The starting design is a 64-residue minibinder of three helices, lying against a mostly helical face of the putative pre-16S rRNA nuclease from Thermoanaerobacter pseudethanolicus. All structures here are computed models, and all effects on binding are predicted from them, not measured.

The target sequence: MRIMGLDVGDKTIGVAISDLSGTIAQGLTTIKRSSNKKDFERIKQIINEYEVGMIIVGLPKNMNGTLGPQGQKVMRFVEHLKEAFSIPIILWDERLTTVEAQRVLIEKADISRAKRKEVIDKLAAVLILQNYLDSQKNK

The starting binder: MDENMSVEELKEEAKKLFEEFKKNPDDDELFNKISIYIILLKRKAGPEETKEAIMLFVEILAEQ

The binder's F21, F31, I38 and F57 cover a hydrophobic patch formed by target V119 and L123, and helix 3 extends that packing to target L105, I120 and L127. Around the edge, binder D26, D28 and K42 make salt bridges with target K115, K122 and D134, respectively. Each step makes replacements in the best binder so far, the template.

The first step combines F31P, R43V and F57Y. On helix 2, F31 rests against target V119, K122 and L123, and R43 hydrogen-bonds to the backbone of target T23; F57, on helix 3, shares the hydrophobic patch. The binder bearing these replacements is predicted to stick worse than the template. P31 keeps only target V119, V43 makes no steady contact, and binder D28 loses its salt bridge, while Y57 packs as before. Lost coverage and a proline in a helix may outweigh the contacts gained with target V126 and N131.

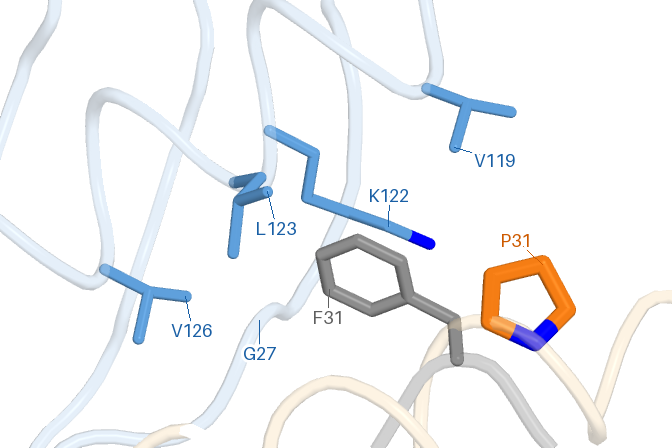
F31P beside target V119, K122 and L123, with the old side chain gray, the new one orange and the target's residues blue. In every panel, a dashed line is a polar contact in that particular model; only those that persist from model to model count as bonds in the text.

Next, F31Q alone puts an amide where the ring meets target V119, K122 and L123. The computed call is neutral, and the template stays. Q31 still lies against target V119 and hydrogen-bonds to target K122, though binder D26 loses its salt bridge. The polar bond may compensate for lost packing, so an aromatic ring seems dispensable here.

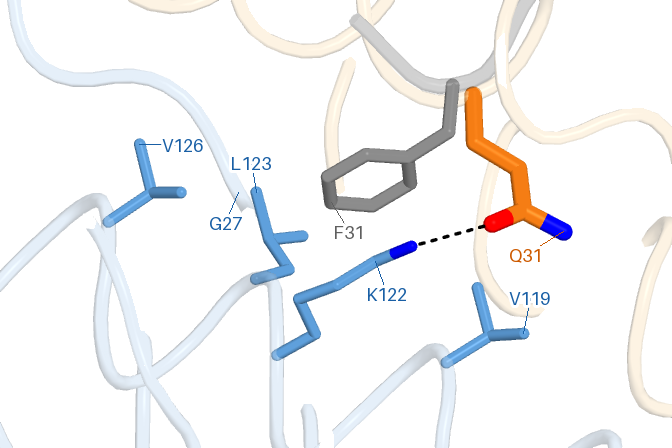
F31Q with target V119, K122, L123 and V126.

Q64Y changes the binder's C-terminal residue, which only grazes target R113 and R116. Predicted affinity is maintained, and the replacement is not kept. The tyrosine grazes the same arginines, presumably too loosely for its larger surface to matter.

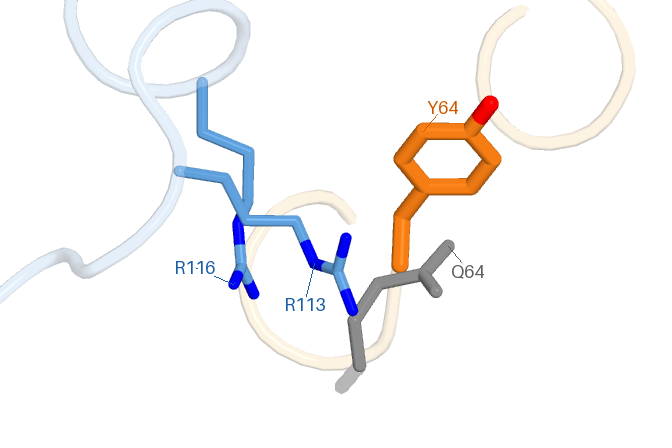
Q64Y near target R113 and R116.

K22D, S35E and V58L come together. K22, on helix 1, has no steady partner; S35, on helix 2, brushes target V126; V58, on helix 3, sits against target L105 and I120. In silico, affinity declines sharply relative to the template. Yet D22 gains salt bridges to target R113 and R116, E35 bonds to the backbone of target G27, and L58 keeps the valine's partners. Binder D28 loses its salt bridge, but the contacts hardly explain so large a drop.

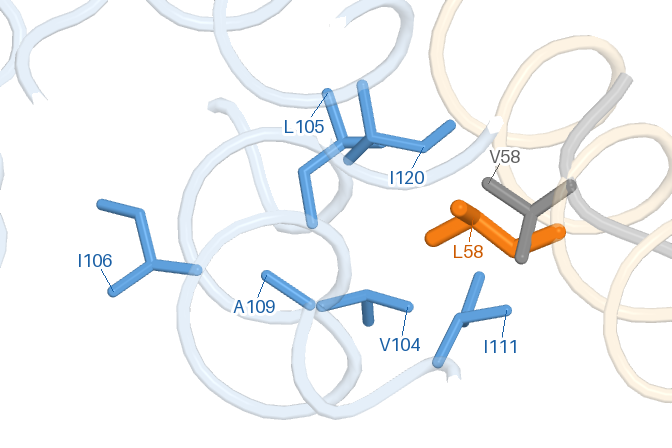
V58L among target L105, A109 and I120.

I39V removes one carbon from a helix 2 side chain that touches target I24 and Q130. The modelled variant looks like a worse binder than the template. V39 reaches target Q130 but no longer I24. Although binder F31 and N32 pick up contacts, the isoleucine's reach toward that hydrophobic loop residue appears to be worth more.

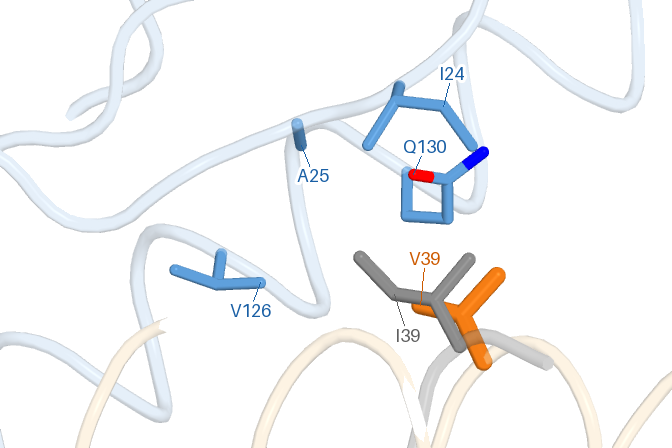
I39V with target I24, V126 and Q130.

The next step joins R43Q, K51L and F57Y. R43 holds the backbone of target T23, K51 on helix 3 scarcely reaches target T98, and F57 covers target V119 and L123. This binder is expected to stick less well than the template. Q43 gives up the backbone bond, L51 finds target L105, and Y57 keeps the same neighbors. The lost bond or a hydroxyl in a greasy patch could be responsible, but the effects cannot be separated.

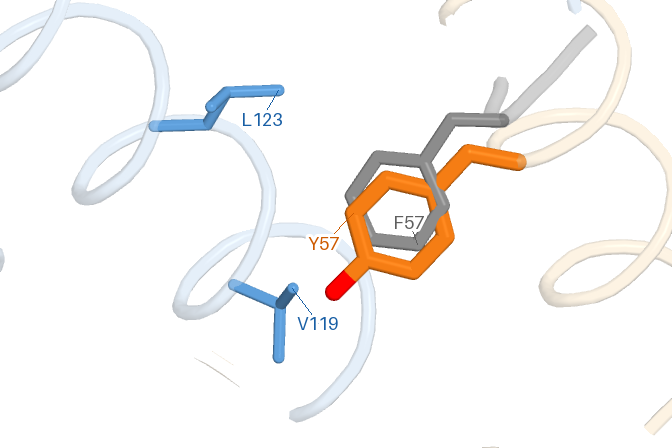
F57Y against target V119 and L123.

A62Y enlarges a residue near the end of helix 3, where the alanine touches target A109. The predicted effect on binding is neutral, so the alanine stays. Y62 spreads over target I106, A109, R113 and R116, with backbone-mediated hydrogen bonds to target R113 and K117. Why this buys nothing is unclear; perhaps ordering flexible groups at the rim costs as much as it returns.

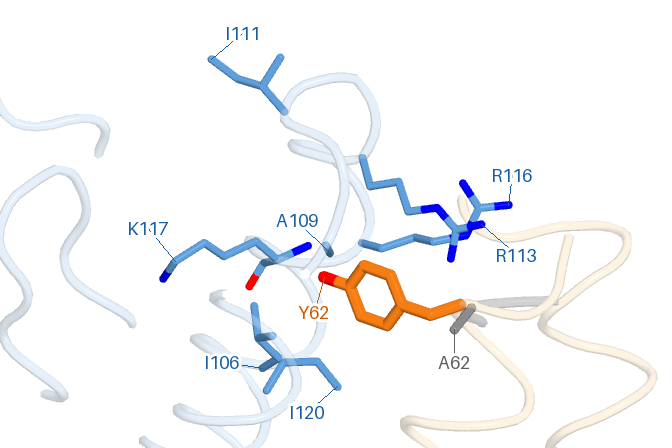
A62Y among target I106, A109, R113, R116 and K117.

F31S, I54Y and F57S alter both phenylalanines over target V119 and L123, along with a helix 3 isoleucine that contacts target Q102 and L127. Computed affinity decreases greatly with the template as reference. The variant has no reliable placement, so new contacts cannot be read. Serines would probably leave the hydrophobic patch uncovered, and the tyrosine may add crowding.

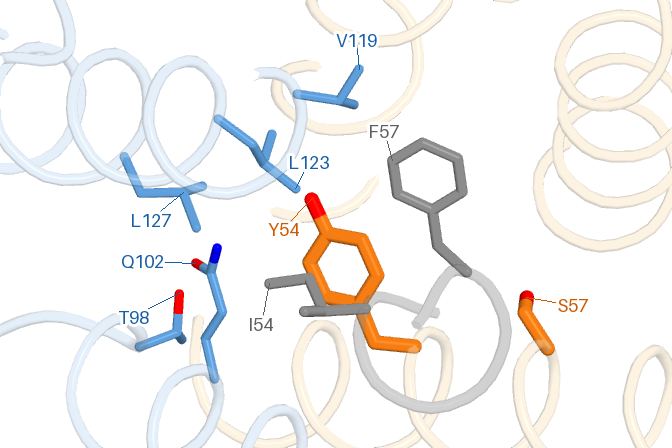
I54Y and F57S, overlaid on the earlier design's pose, with target Q102, V119, L123 and L127.

K42L, F57Y and V58A follow. K42, on helix 2, pairs with target D134, F57 lies on target V119 and L123, and V58 meets target L105 and I120. In silico, affinity falls far below the template's, and the binding mode is uncertain. Leucine cannot make the salt bridge and alanine fills less space, so the interface may weaken in separate places at once.

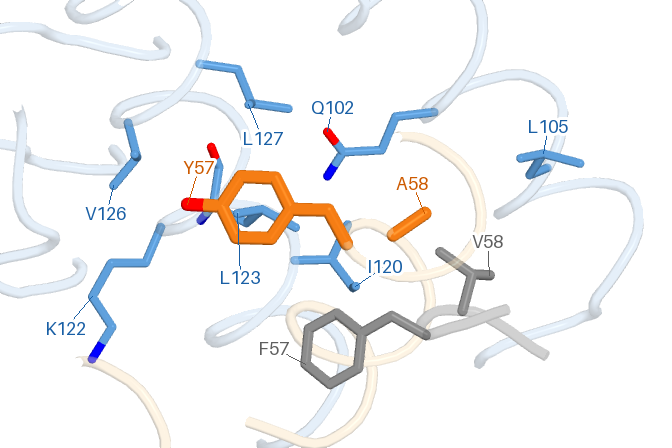
V58A and F57Y, superimposed on the earlier design's pose, with target L105, I120 and L123.

P25L and D26N change the loop after helix 1, and F31Y accompanies them. P25 skims target K115 and V119, D26 pairs with that lysine, and F31 covers target V119, K122 and L123. In the prediction, this looks like a much worse binder than the template. No dependable pose emerges. Removing the loop's charge while adding a hydroxyl to the patch could hurt, though no single replacement can be blamed.

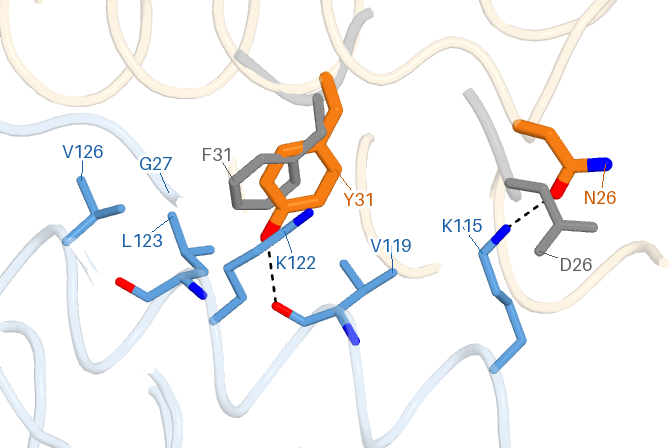
F31Y and D26N with target K115, V119, K122 and L123.

N32I replaces a helix 2 asparagine that lightly touches target Q26 and G27. The binder bearing it is predicted to stick far worse than the template, and cannot be placed with confidence. Such light contact does not readily explain this. However, N32 hydrogen-bonds to the backbone of target G27 in some other variants, which suggests that a branched, nonpolar side chain is a poor neighbor for that strand.

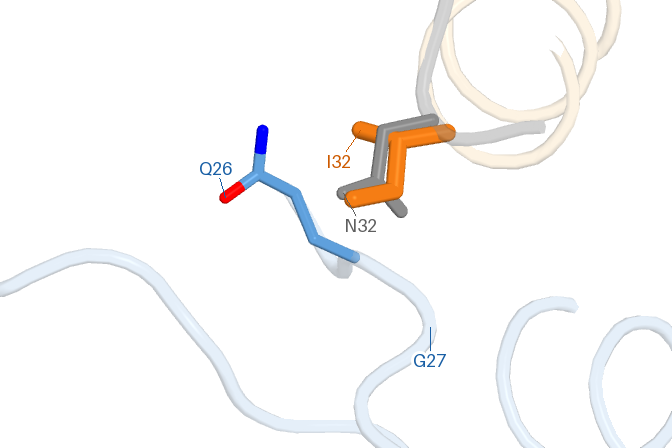
N32I, laid onto the earlier design's pose, beside target Q26 and G27.

P25M changes only the loop proline that skims target K115 and V119. The computed call is favorable, and this variant becomes the template. M25 lies against target K115 and R116. Lysine and arginine have long hydrocarbon stems beneath their charges, and a flexible methionine plausibly reaches them where the compact proline cannot. Freeing the loop's backbone may also help.

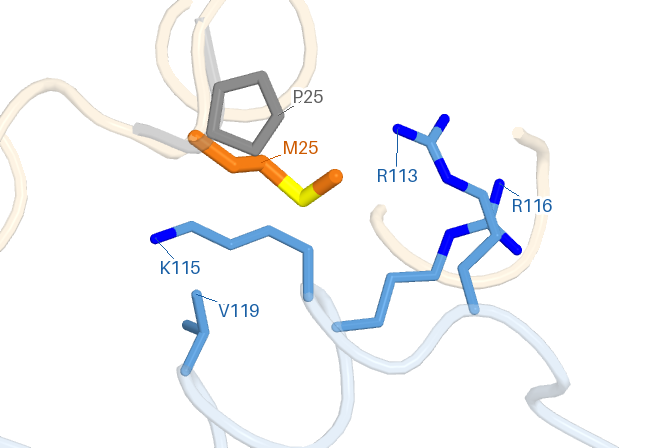
P25M with target R113, K115, R116 and V119.

With M25 in place, A45G removes a methyl group from a helix 2 position that has no steady target contact. Predicted affinity is maintained, and the template is unchanged. Glycine makes no contact either, and any cost to the helix is apparently too small to register.

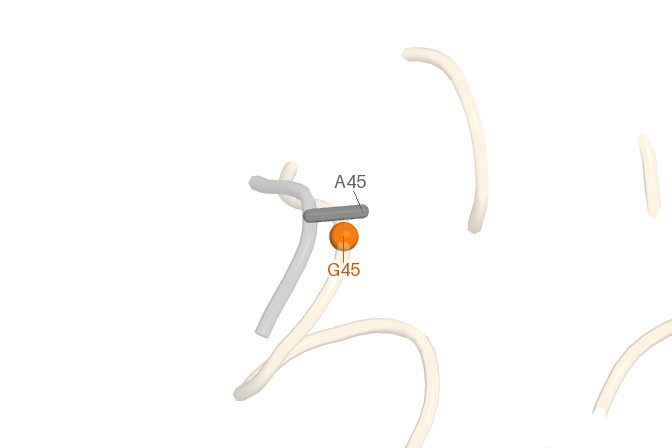
A45G, with no target residue close enough to be drawn.

M25Q, D28Y and K51Q are tried together. M25 rests on target K115 and R116, D28 on helix 2 pairs with target K122, and K51 now brushes target Q102. In silico, affinity declines steeply relative to the template. None of the new side chains holds a steady contact, and the binder shifts: its F21 leaves target V119, its I54 leaves target Q102, and its M55 moves from target L105 to V104. Losing both the methionine's packing and the nearby salt bridge probably loosens that end of the interface.

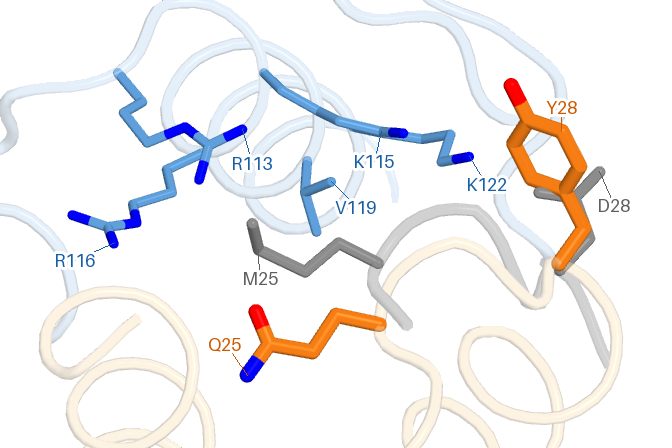
M25Q and D28Y with target K115, R116 and K122.

D26E lengthens the loop acid that pairs with target K115. The modelled variant looks like neither a better nor a worse binder than the template, and is not adopted. E26 touches the lysine without forming the salt bridge, suggesting that this particular ion pair is not essential.

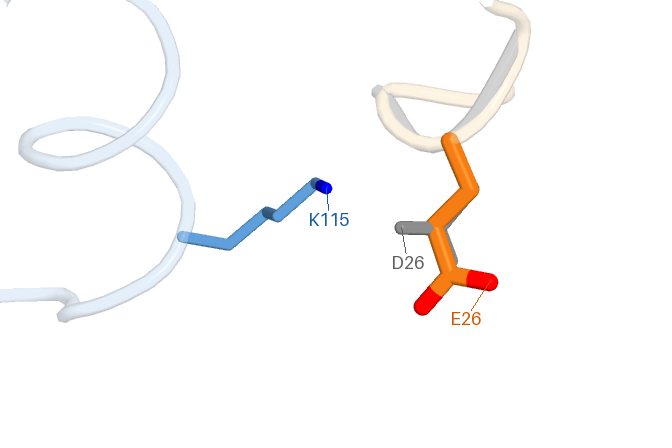
D26E beside target K115.

I36L, I38L and R43W all fall on helix 2. I36 has no steady partner, I38 contacts target L123, and R43, in the current template, forms a salt bridge with target D134. The binder bearing them is predicted to stick better, and becomes the new template. W43 packs against target I24 while hydrogen-bonding to target D134. L38 keeps the isoleucine's partner, L36 just grazes target I24, and binder L61 loses its packing on target R116. An indole offers both a broad nonpolar face and an NH donor, which suits this mixed site, but the leucines may share the credit.

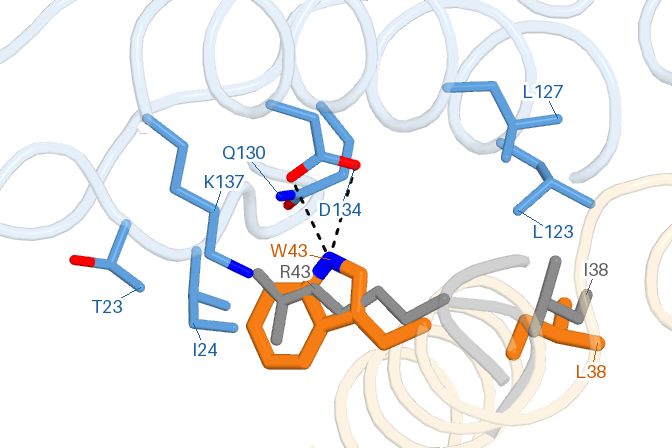
R43W and I38L with target I24, L123 and D134.

P47K, A53M and M55K move to helix 3, where P47 and A53 make no steady contact and M55 now only skims target V104. The computed call is neutral, and none is carried forward. K47 reaches target T98, K55 lies on target L105, and M53 stays off the interface. Binder L36 settles onto target I24 while binder L38 leaves target L123, so gains and losses may cancel.

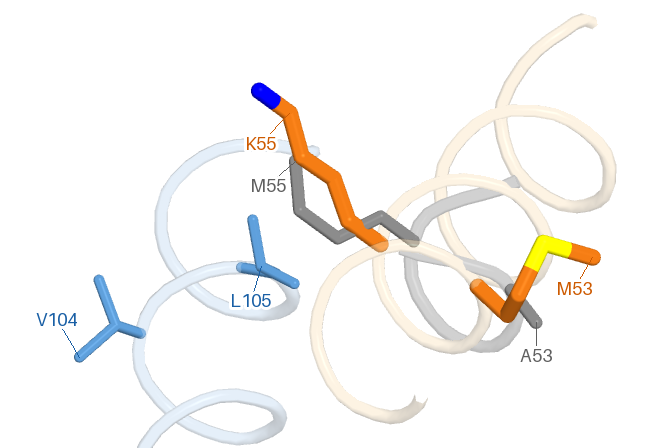
M55K and A53M with target V104 and L105.

K51I is then combined with A53M and M55K. In this template K51 forms a salt bridge with target E100, while A53 has no partner and M55 skims target V104. Predicted affinity is maintained, and the template stands. I51 packs against target E100, K55 against target V104 and binder L36 against target I24, with M53 still unengaged. Modest packing seems able to stand in for this ion pair.

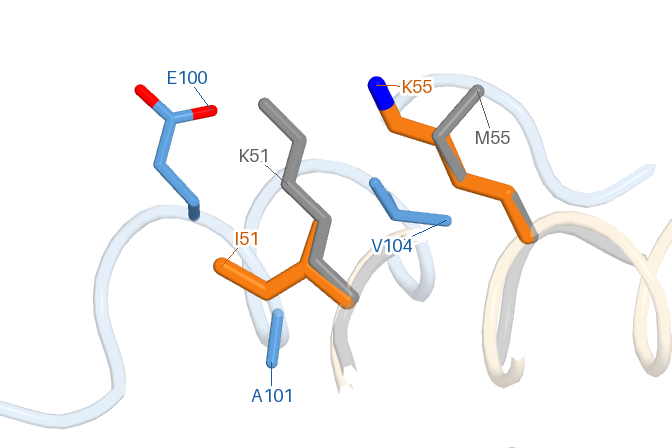
K51I and M55K with target E100, A101 and V104.

The best design overall carries P25M, I36L, I38L and R43W. It is predicted to bind far better than the start, through a confidently modelled interface.

Its sequence: MDENMSVEELKEEAKKLFEEFKKNMDDDELFNKISLYLILLKWKAGPEETKEAIMLFVEILAEQ

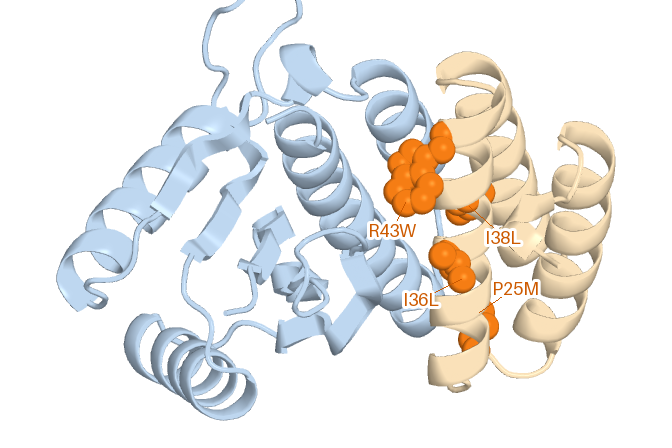
The whole final complex, with the target pale blue, the binder pale orange and the side chains that differ from the start as orange spheres.

What the predictions favor against this target is a covered hydrophobic center with long side chains at its flanks. Binder F21, F31, L38 and F57 cover target V119 and L123, although glutamine is tolerated at binder position 31. On one flank, binder M25 lies along target K115 and R116, the only gain traced to a single replacement. On the other, target I24 is best served by isoleucine rather than valine at binder position 39, and by W43, which arrives with L36 and L38 and also bonds to target D134. The best model keeps a small polar N32 by the backbone of target G27, an acidic D28 opposite target K122 and a basic K42 opposite target D134.

The predictions argue against isoleucine at binder position 32 and, less directly, against combinations that shrink the central rings to serine or remove the charge of binder D28 or K42. Every variant with F57Y also fares worse, though it is never tested alone. Tyrosine at binder position 62 or 64 brings no predicted gain, and neither does reworking the start of helix 3, so extra contacts at the rim are not in themselves a sign of a better design.